Mutating a minibinder against a DUF3303 protein

The target is a DUF3303 domain-containing protein from Paenibacillaceae.

Target sequence: MSTIRGALHCCHGVFTKEQRVVYKNIWEELKTRRLDITELETGYQYHFPGDSETLRLVNEWVSMERKCCPFLTFTVIANNEDEPVLLQLTGNEEAKAFLRTDIESNIGMIINQS

Starting binder sequence: QSEIDREVDRYMRELRRALREEGLEDDISDEQRRQIRRVFYRLVERFSRAGGRARRWLPLFMSRLISKAIILLAARRERRRRRRRRRR

Folding the sequences together gives this model.
Amino acid sequence: MSTIRGALHCCHGVFTKEQRVVYKNIWEELKTRRLDITELETGYQYHFPGDSETLRLVNEWVSMERKCCPFLTFTVIANNEDEPVLLQLTGNEEAKAFLRTDIESNIGMIINQS
Amino acid sequence: QSEIDREVDRYMRELRRALREEGLEDDISDEQRRQIRRVFYRLVERFSRAGGRARRWLPLFMSRLISKAIILLAARRERRRRRRRRRR
Repeated sequence: MSTIRGALHCCHGVFTKEQRVVYKNIWEELKTRRLDITELETGYQYHFPGDSETLRLVNEWVSMERKCCPFLTFTVIANNEDEPVLLQLTGNEEAKAFLRTDIESNIGMIINQS
Repeated sequence: QSEIDREVDRYMRELRRALREEGLEDDISDEQRRQIRRVFYRLVERFSRAGGRARRWLPLFMSRLISKAIILLAARRERRRRRRRRRR
């Protein structure tokens, strides 16, 4: 009789209406600012401008995205402002394959089509 | 092929259920549903040939995709509501 808890199915339920709007705004802004995506042995590295506002956006995005992706490790590398901010998403082989599919398929673009 | 399609249809039912629970059924077009189905198919197909260990991750990844779609749809609807209020 005991039901397996669907904790992973409830990821979107941890966000308030306001938090969902913030998430979408940050996601859109970061897509606009993104300079490149390069492959790592265990994941992918996103390259962003090094300015303070971009770093703030990257950090805020990480604070939200990690709630939906317990299978990833997030590493933010911030050097001086003349250097890019780097965001590494890493995990096991399955997580990397998922990331590749997510990057190629871009479900966010599908949703933003009107 | 038919096994992949049946599994994809299960995840599409999970998406429809989540949309209903959130009241978002009218915020997604038929074309968007078809495009999402193609994304789900690609992921299921990629992992359908995997050994049992790798295949066990698929539900987690599908749950994450469904949740992202819900978050983005809900946010889009809320931004539209706020824009309409401001223009009045």

All structures and binding effects here are predicted; none come from measurements.

The first template, meaning the best design so far, is the starting binder. In it, E22 pairs with target R20, L43 touches target F98 and T101, R64 forms salt bridges with target E65 and D102, and L72 rests on target Y23, K24 and I111. Does E22K/L43F/R64E/L72K hurt binding?

Prediction: Yes, badly, and no reliable complex emerges. The charge reversals probably turn attraction into repulsion, though no single mutation can be blamed.

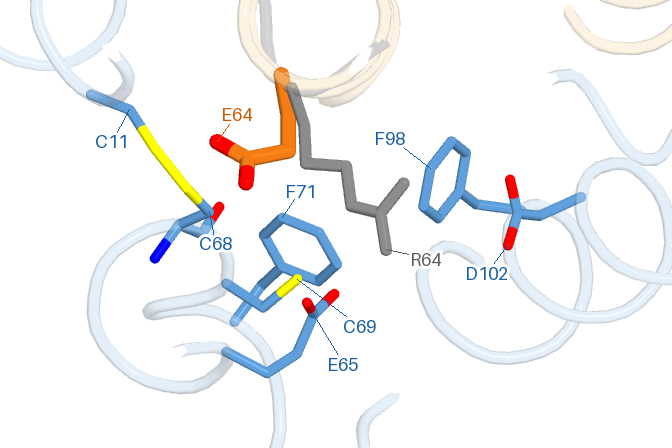
R64E laid onto the template's pose near target E65, F98 and D102, with the old side chain gray, the new one orange and target residues blue. Each close-up shows one of several predicted models, with close polar atoms joined by dashes; the description keeps to bonds found in a majority of the models.

The next step again involves binder E22 and L72, along with A69, against target I111, and R79, which bonds to target N25 and E28. What is E22F/A69S/L72N/R79V likely to do to binding?

Prediction: Likely diminish it greatly. The binder finds no convincing placement, perhaps because it gives up salt bridges while putting polar groups against greasy I111.

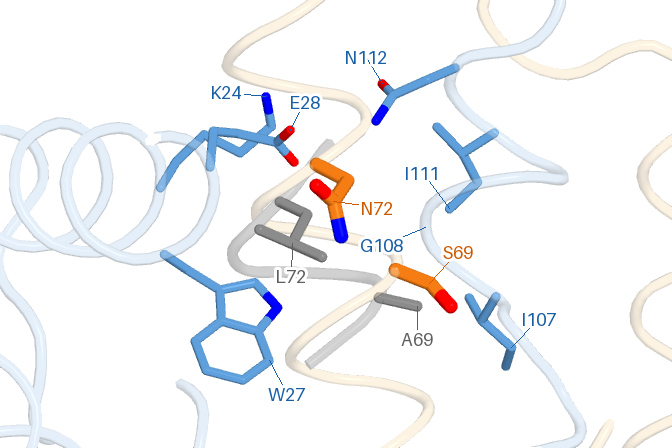
L72N and A69S near target K24, W27 and I111.

Binder L72, on the third helix, lies against target Y23, K24 and I111. Would L72M alone hurt how the binder sticks?

Prediction: No, it should help. M72 keeps those neighbors and also reaches target W27 and G108, suggesting that a longer, unbranched chain fills this hydrophobic site better. L72M enters the template.

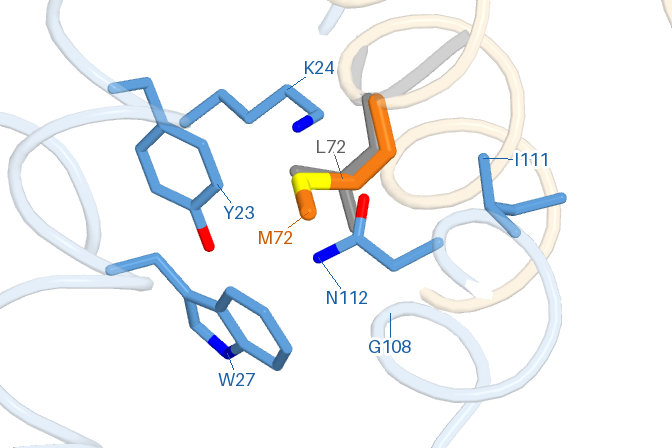
L72M among target Y23, K24, W27, G108 and I111.

On the binder's second helix, I36 touches target I107 and I110, and F47 touches target E94. On the third, S63 and A69 only graze the target. Is I36P/F47Y/S63A/A69V predicted to bind more strongly?

Prediction: No, it appears to bind far more weakly, with no dependable pose. Proline is a natural suspect because it disrupts helices, but it is not tested alone.

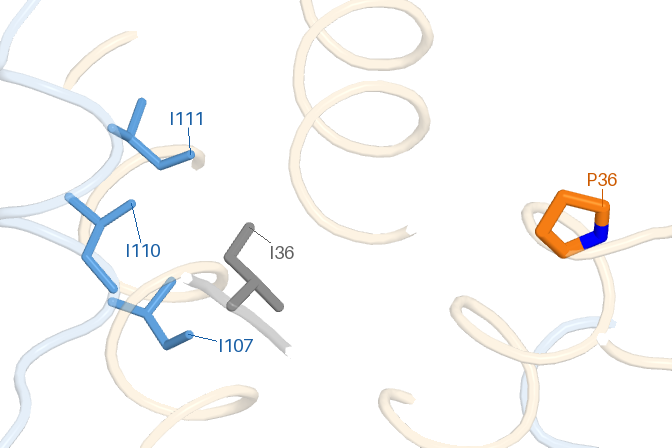
I36P laid onto the template's pose near target I107, I110 and I111.

Binder Q35 leans on target I110 and hydrogen-bonds to Q113, while binder S63 brushes target A7 and H9. Evaluate Q35L/S63D: better binder, worse binder, or equivalent?

Prediction: About equivalent, so the template stays. L35 retains I110 without the hydrogen bond, and D63 settles against H9. Either both positions are tolerant or small effects cancel.

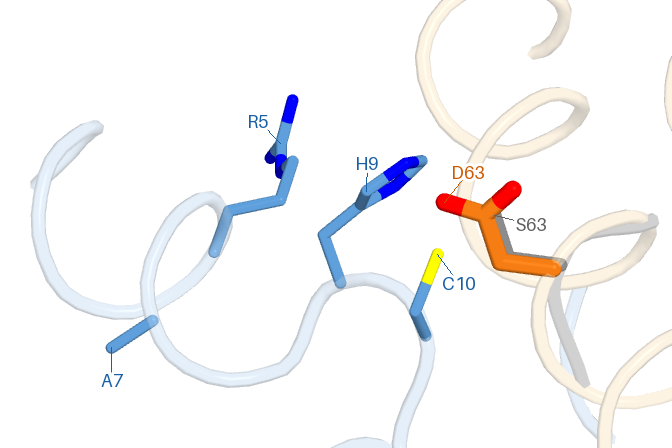
S63D near target A7, H9 and C10.

Binder F61 nestles among target F71, E94, A95 and F98, and binder E78 touches target K17 and V21. How does F61L/E78L change binding?

Prediction: It erodes binding severely. L78 keeps the same neighbors, but L61 touches only F98 and T101, and binder L43 and L65 lose F98. Leucine may be too small to replace the ring, although removing a negative charge beside K17 could also matter.

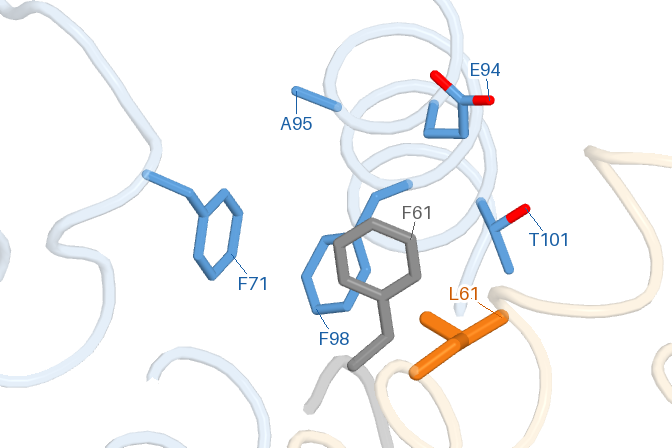
F61L near target F71, A95, F98 and T101.

Binder E22, on the first helix, touches target H12 and pairs with R20, while binder V39 lies on target S105 and I107. Does E22Q/V39M hurt binding?

Prediction: Yes, greatly. Q22 leaves H12 and holds R20 by a hydrogen bond only, M39 keeps valine's neighbors, and binder R79 and R82 lose their bonds to target N25 and E18. Weaker charge pairing may contribute, but the contacts do not fully explain so large a drop.

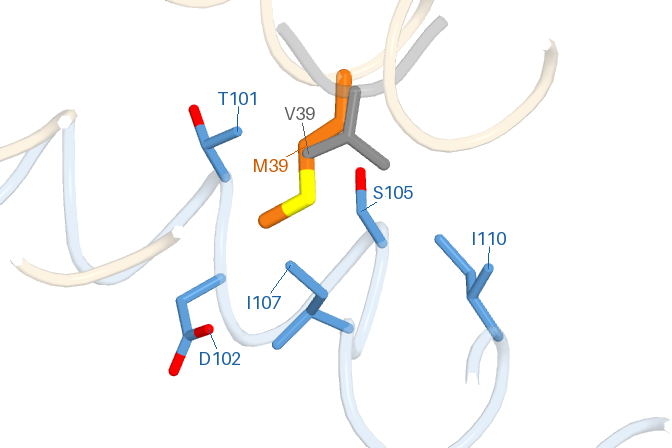
V39M near target S105, I107 and I110.

Along the binder's third helix, L60 touches target F71, I71 sits among target H12, F15, R20 and Y23, M72 reaches target W27, and R76 bonds to target I111 and S114. What is L60S/I71W/M72W/R76Y likely to do?

Prediction: Likely diminish binding sharply, leaving no credible complex. Adjacent tryptophans may overfill sites that are already snug, while serine offers F71 little to pack against.

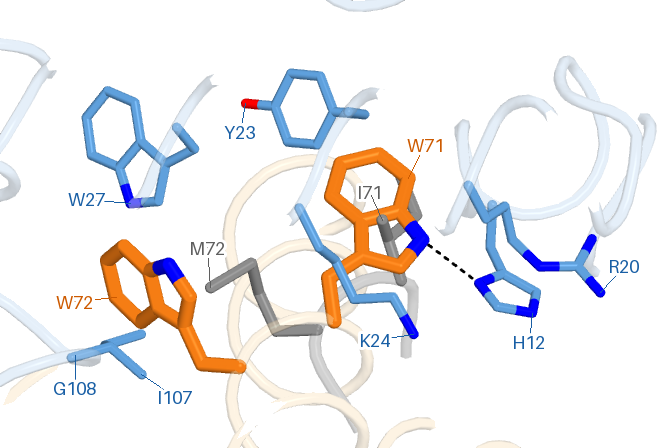
M72W and I71W near target H12, R20, Y23 and W27.

Binder L60 rests on target F71, and binder A74 just skims target R20. Would L60M/A74S hurt how the binder sticks?

Prediction: No, it should help. M60 still covers F71, S74 hydrogen-bonds to R20, and binder K68 gains a hydrogen bond to target Y23. The small hydroxyl plausibly suits the arginine beside it, though methionine may share the credit. Both mutations join the template.

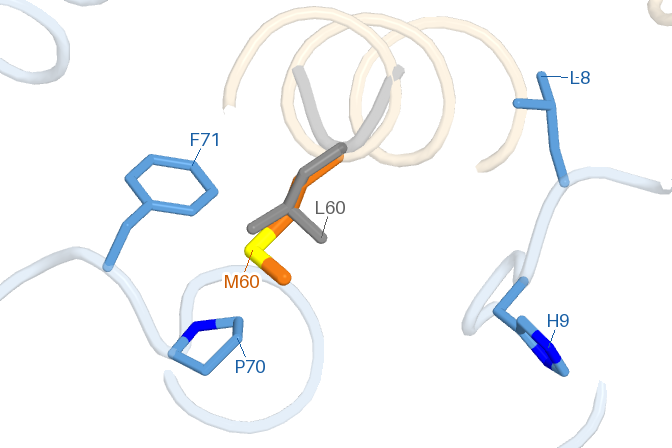
L60M near target P70 and F71.

Binder Q32 hydrogen-bonds to the backbone of target I110 and I111. Binder I70 touches target H12, I71 lies between target H12, F15, R20 and Y23, and E78 touches target V21. Is Q32R/I70L/I71K/E78R predicted to bind more strongly?

Prediction: No, it appears far weaker, and its position on the target is uncertain. K71 would put a charge among aromatic rings, and both it and R78 could be repelled by the region around R20.

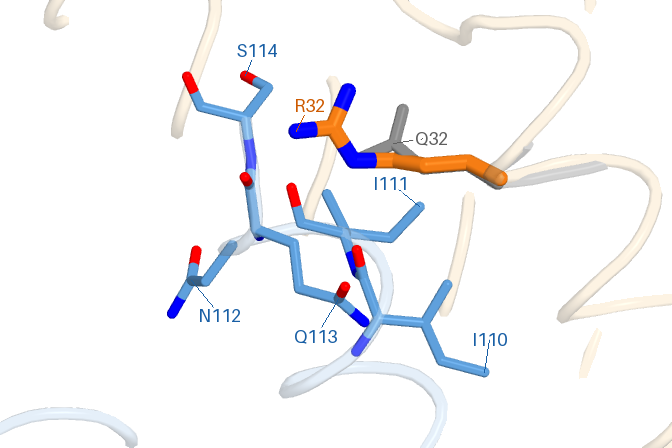
Q32R laid onto the template's pose near target I110, I111 and Q113.

Binder Q32 and R76 both bond to the target's C-terminal stretch, binder F47 touches target E94, and A50 has no lasting contact. Evaluate Q32E/F47Q/A50F/R76Q: better, worse, or equivalent?

Prediction: A better binder, and the new template. F50 spreads over target E93, E94 and A97, Q47 hydrogen-bonds to the E94 backbone, and binder R53 gains a salt bridge with E93. E32 and Q76 give up their predecessors' hydrogen bonds. The added coverage around E94 probably outweighs those losses, though no mutation is isolated.

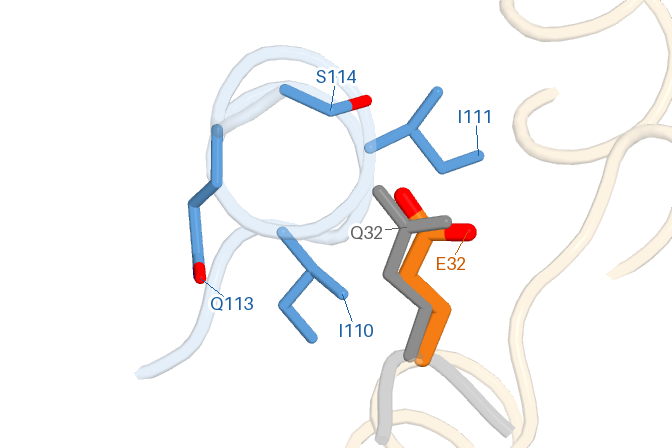
Q32E near target I110, I111 and Q113.

Binder M72 spans target Y23, K24, W27, G108 and I111, while binder Q76 makes only glancing contact nearby. How does M72I/Q76M change binding?

Prediction: It erodes binding. M76 now packs against target K24, I111 and N112, but I72 keeps only K24 and I111, and binder R53 loses its salt bridges with target E93 and E94. Branched isoleucine seems to lack methionine's reach, consistent with the result for L72M.

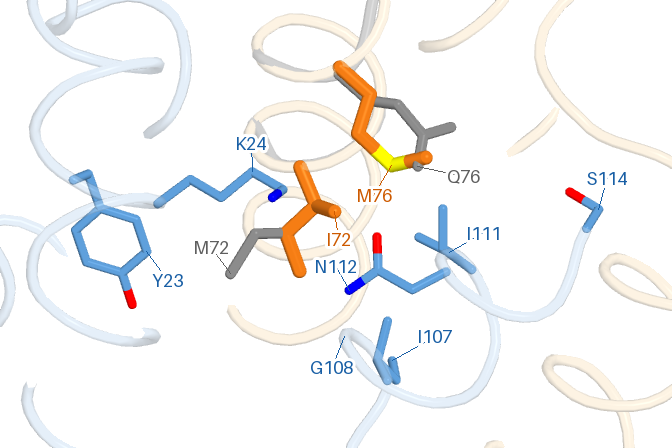
M72I and Q76M near target Y23, K24, I111 and N112.

Binder R42 pairs with target E104, L43 rests on target F98 and T101, A69 grazes target I107 and I111, and M72 extends to target W27. Does R42Q/L43E/A69G/M72F hurt binding?

Prediction: Yes, severely, with no trustworthy pose. Plausible causes include the lost salt bridge, a charge against F98, a helix loosened by glycine and a rigid ring replacing flexible methionine.

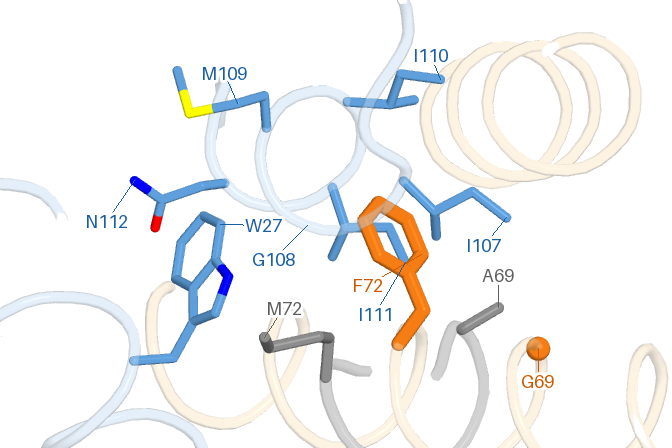
M72F and A69G laid onto the template's pose near target W27, I107, G108 and I111.

Binder R46 bonds to target T101 and E104, Q47 to the backbone of target E94, and S74 to target R20. Binder F61 sits among target F71, E94, A95 and F98. What is R46Y/Q47H/F61W/S74E likely to do?

Prediction: Likely diminish binding greatly. E74 forms salt bridges with target K17 and R20, but Y46 and H47 lose the old polar bonds, and W61 trades E94 and A95 for C69 and D102. The larger ring may fit poorly and displace neighboring side chains.

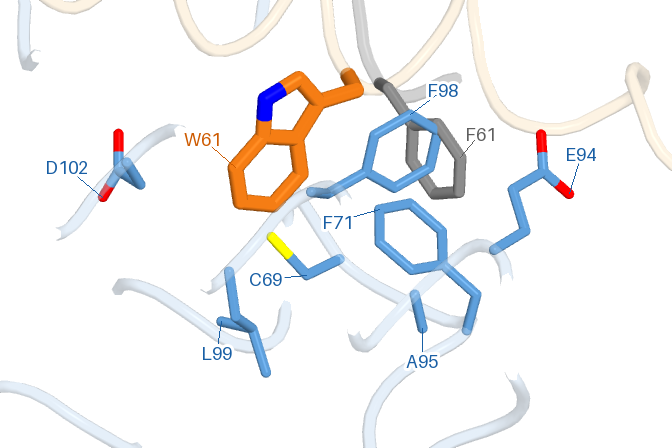
F61W near target C69, F71, F98 and D102.

Near the end of the binder's third helix, R82 forms a salt bridge with target E18. Would R82V hurt how the binder sticks?

Prediction: No, likely no real effect, and the template is kept. V82 makes no lasting contact, so this salt bridge seems dispensable, perhaps because water competes for it at the rim of the interface.

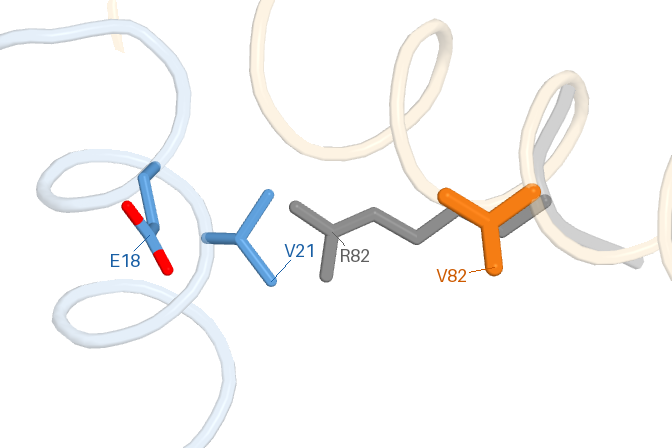
R82V near target E18 and V21.

Binder Y11 touches target L8, and binder F61 lies against target F71, E94, A95 and F98. Is Y11R/F61K predicted to bind more strongly?

Prediction: No, it appears to bind far more weakly, without a reliable pose. Both mutations swap a ring for a charge, and lysine between F71 and F98 would probably be costly to bury.

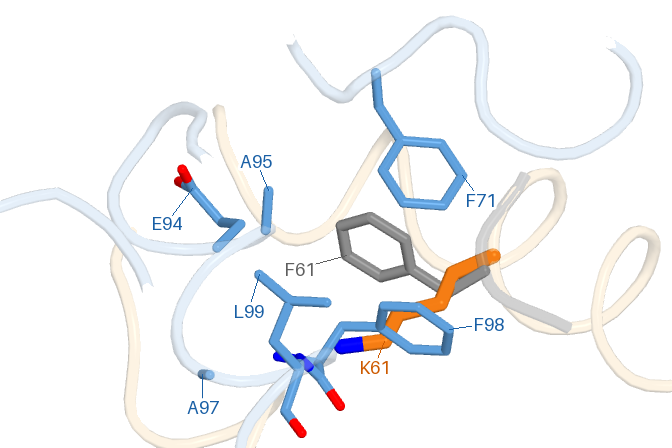
F61K laid onto the template's pose near target F71, E94, A95 and F98.

The best design overall carries Q32E/F47Q/A50F/L60M/L72M/A74S/R76Q. It is predicted to bind far better than the starting binder, with a confidently modelled interface.

Final binder sequence: QSEIDREVDRYMRELRRALREEGLEDDISDEERRQIRRVFYRLVERQSRFGGRARRWLPMFMSRLISKAIIMLSAQRERRRRRRRRRR

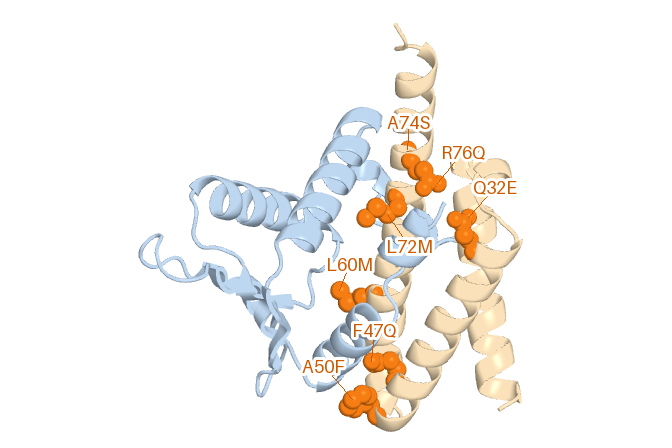
The whole final complex, with the target pale blue, the binder pale orange and side chains that differ from the start as orange spheres.

The predictions favor a binder whose third helix fits the target's hydrophobic patches closely. The clearest preference is methionine at binder position 72, reaching target Y23, W27 and I111. Phenylalanine at 61 appears well matched to target F71 and F98, since every variant replacing it fares far worse, although each carries other mutations. The best design also has nonpolar L43 against target F98, M60 against target F71, and I71 against target F15 and Y23.

Around these patches, the predictions favor keeping binder E22 and a small polar S74 facing target R20, R64 facing target E65 and D102, and R42 and R46 facing target E104. They also favor, as part of a group, an aromatic at binder position 50 and glutamine at 47 beside target E94. Binder position 82 appears tolerant, as perhaps are 35 and 63. On the evidence of combined mutations, the predictions disfavor reversing paired charges, burying new ones, crowding filled sites with larger rings, and placing proline or glycine in the contacting helices.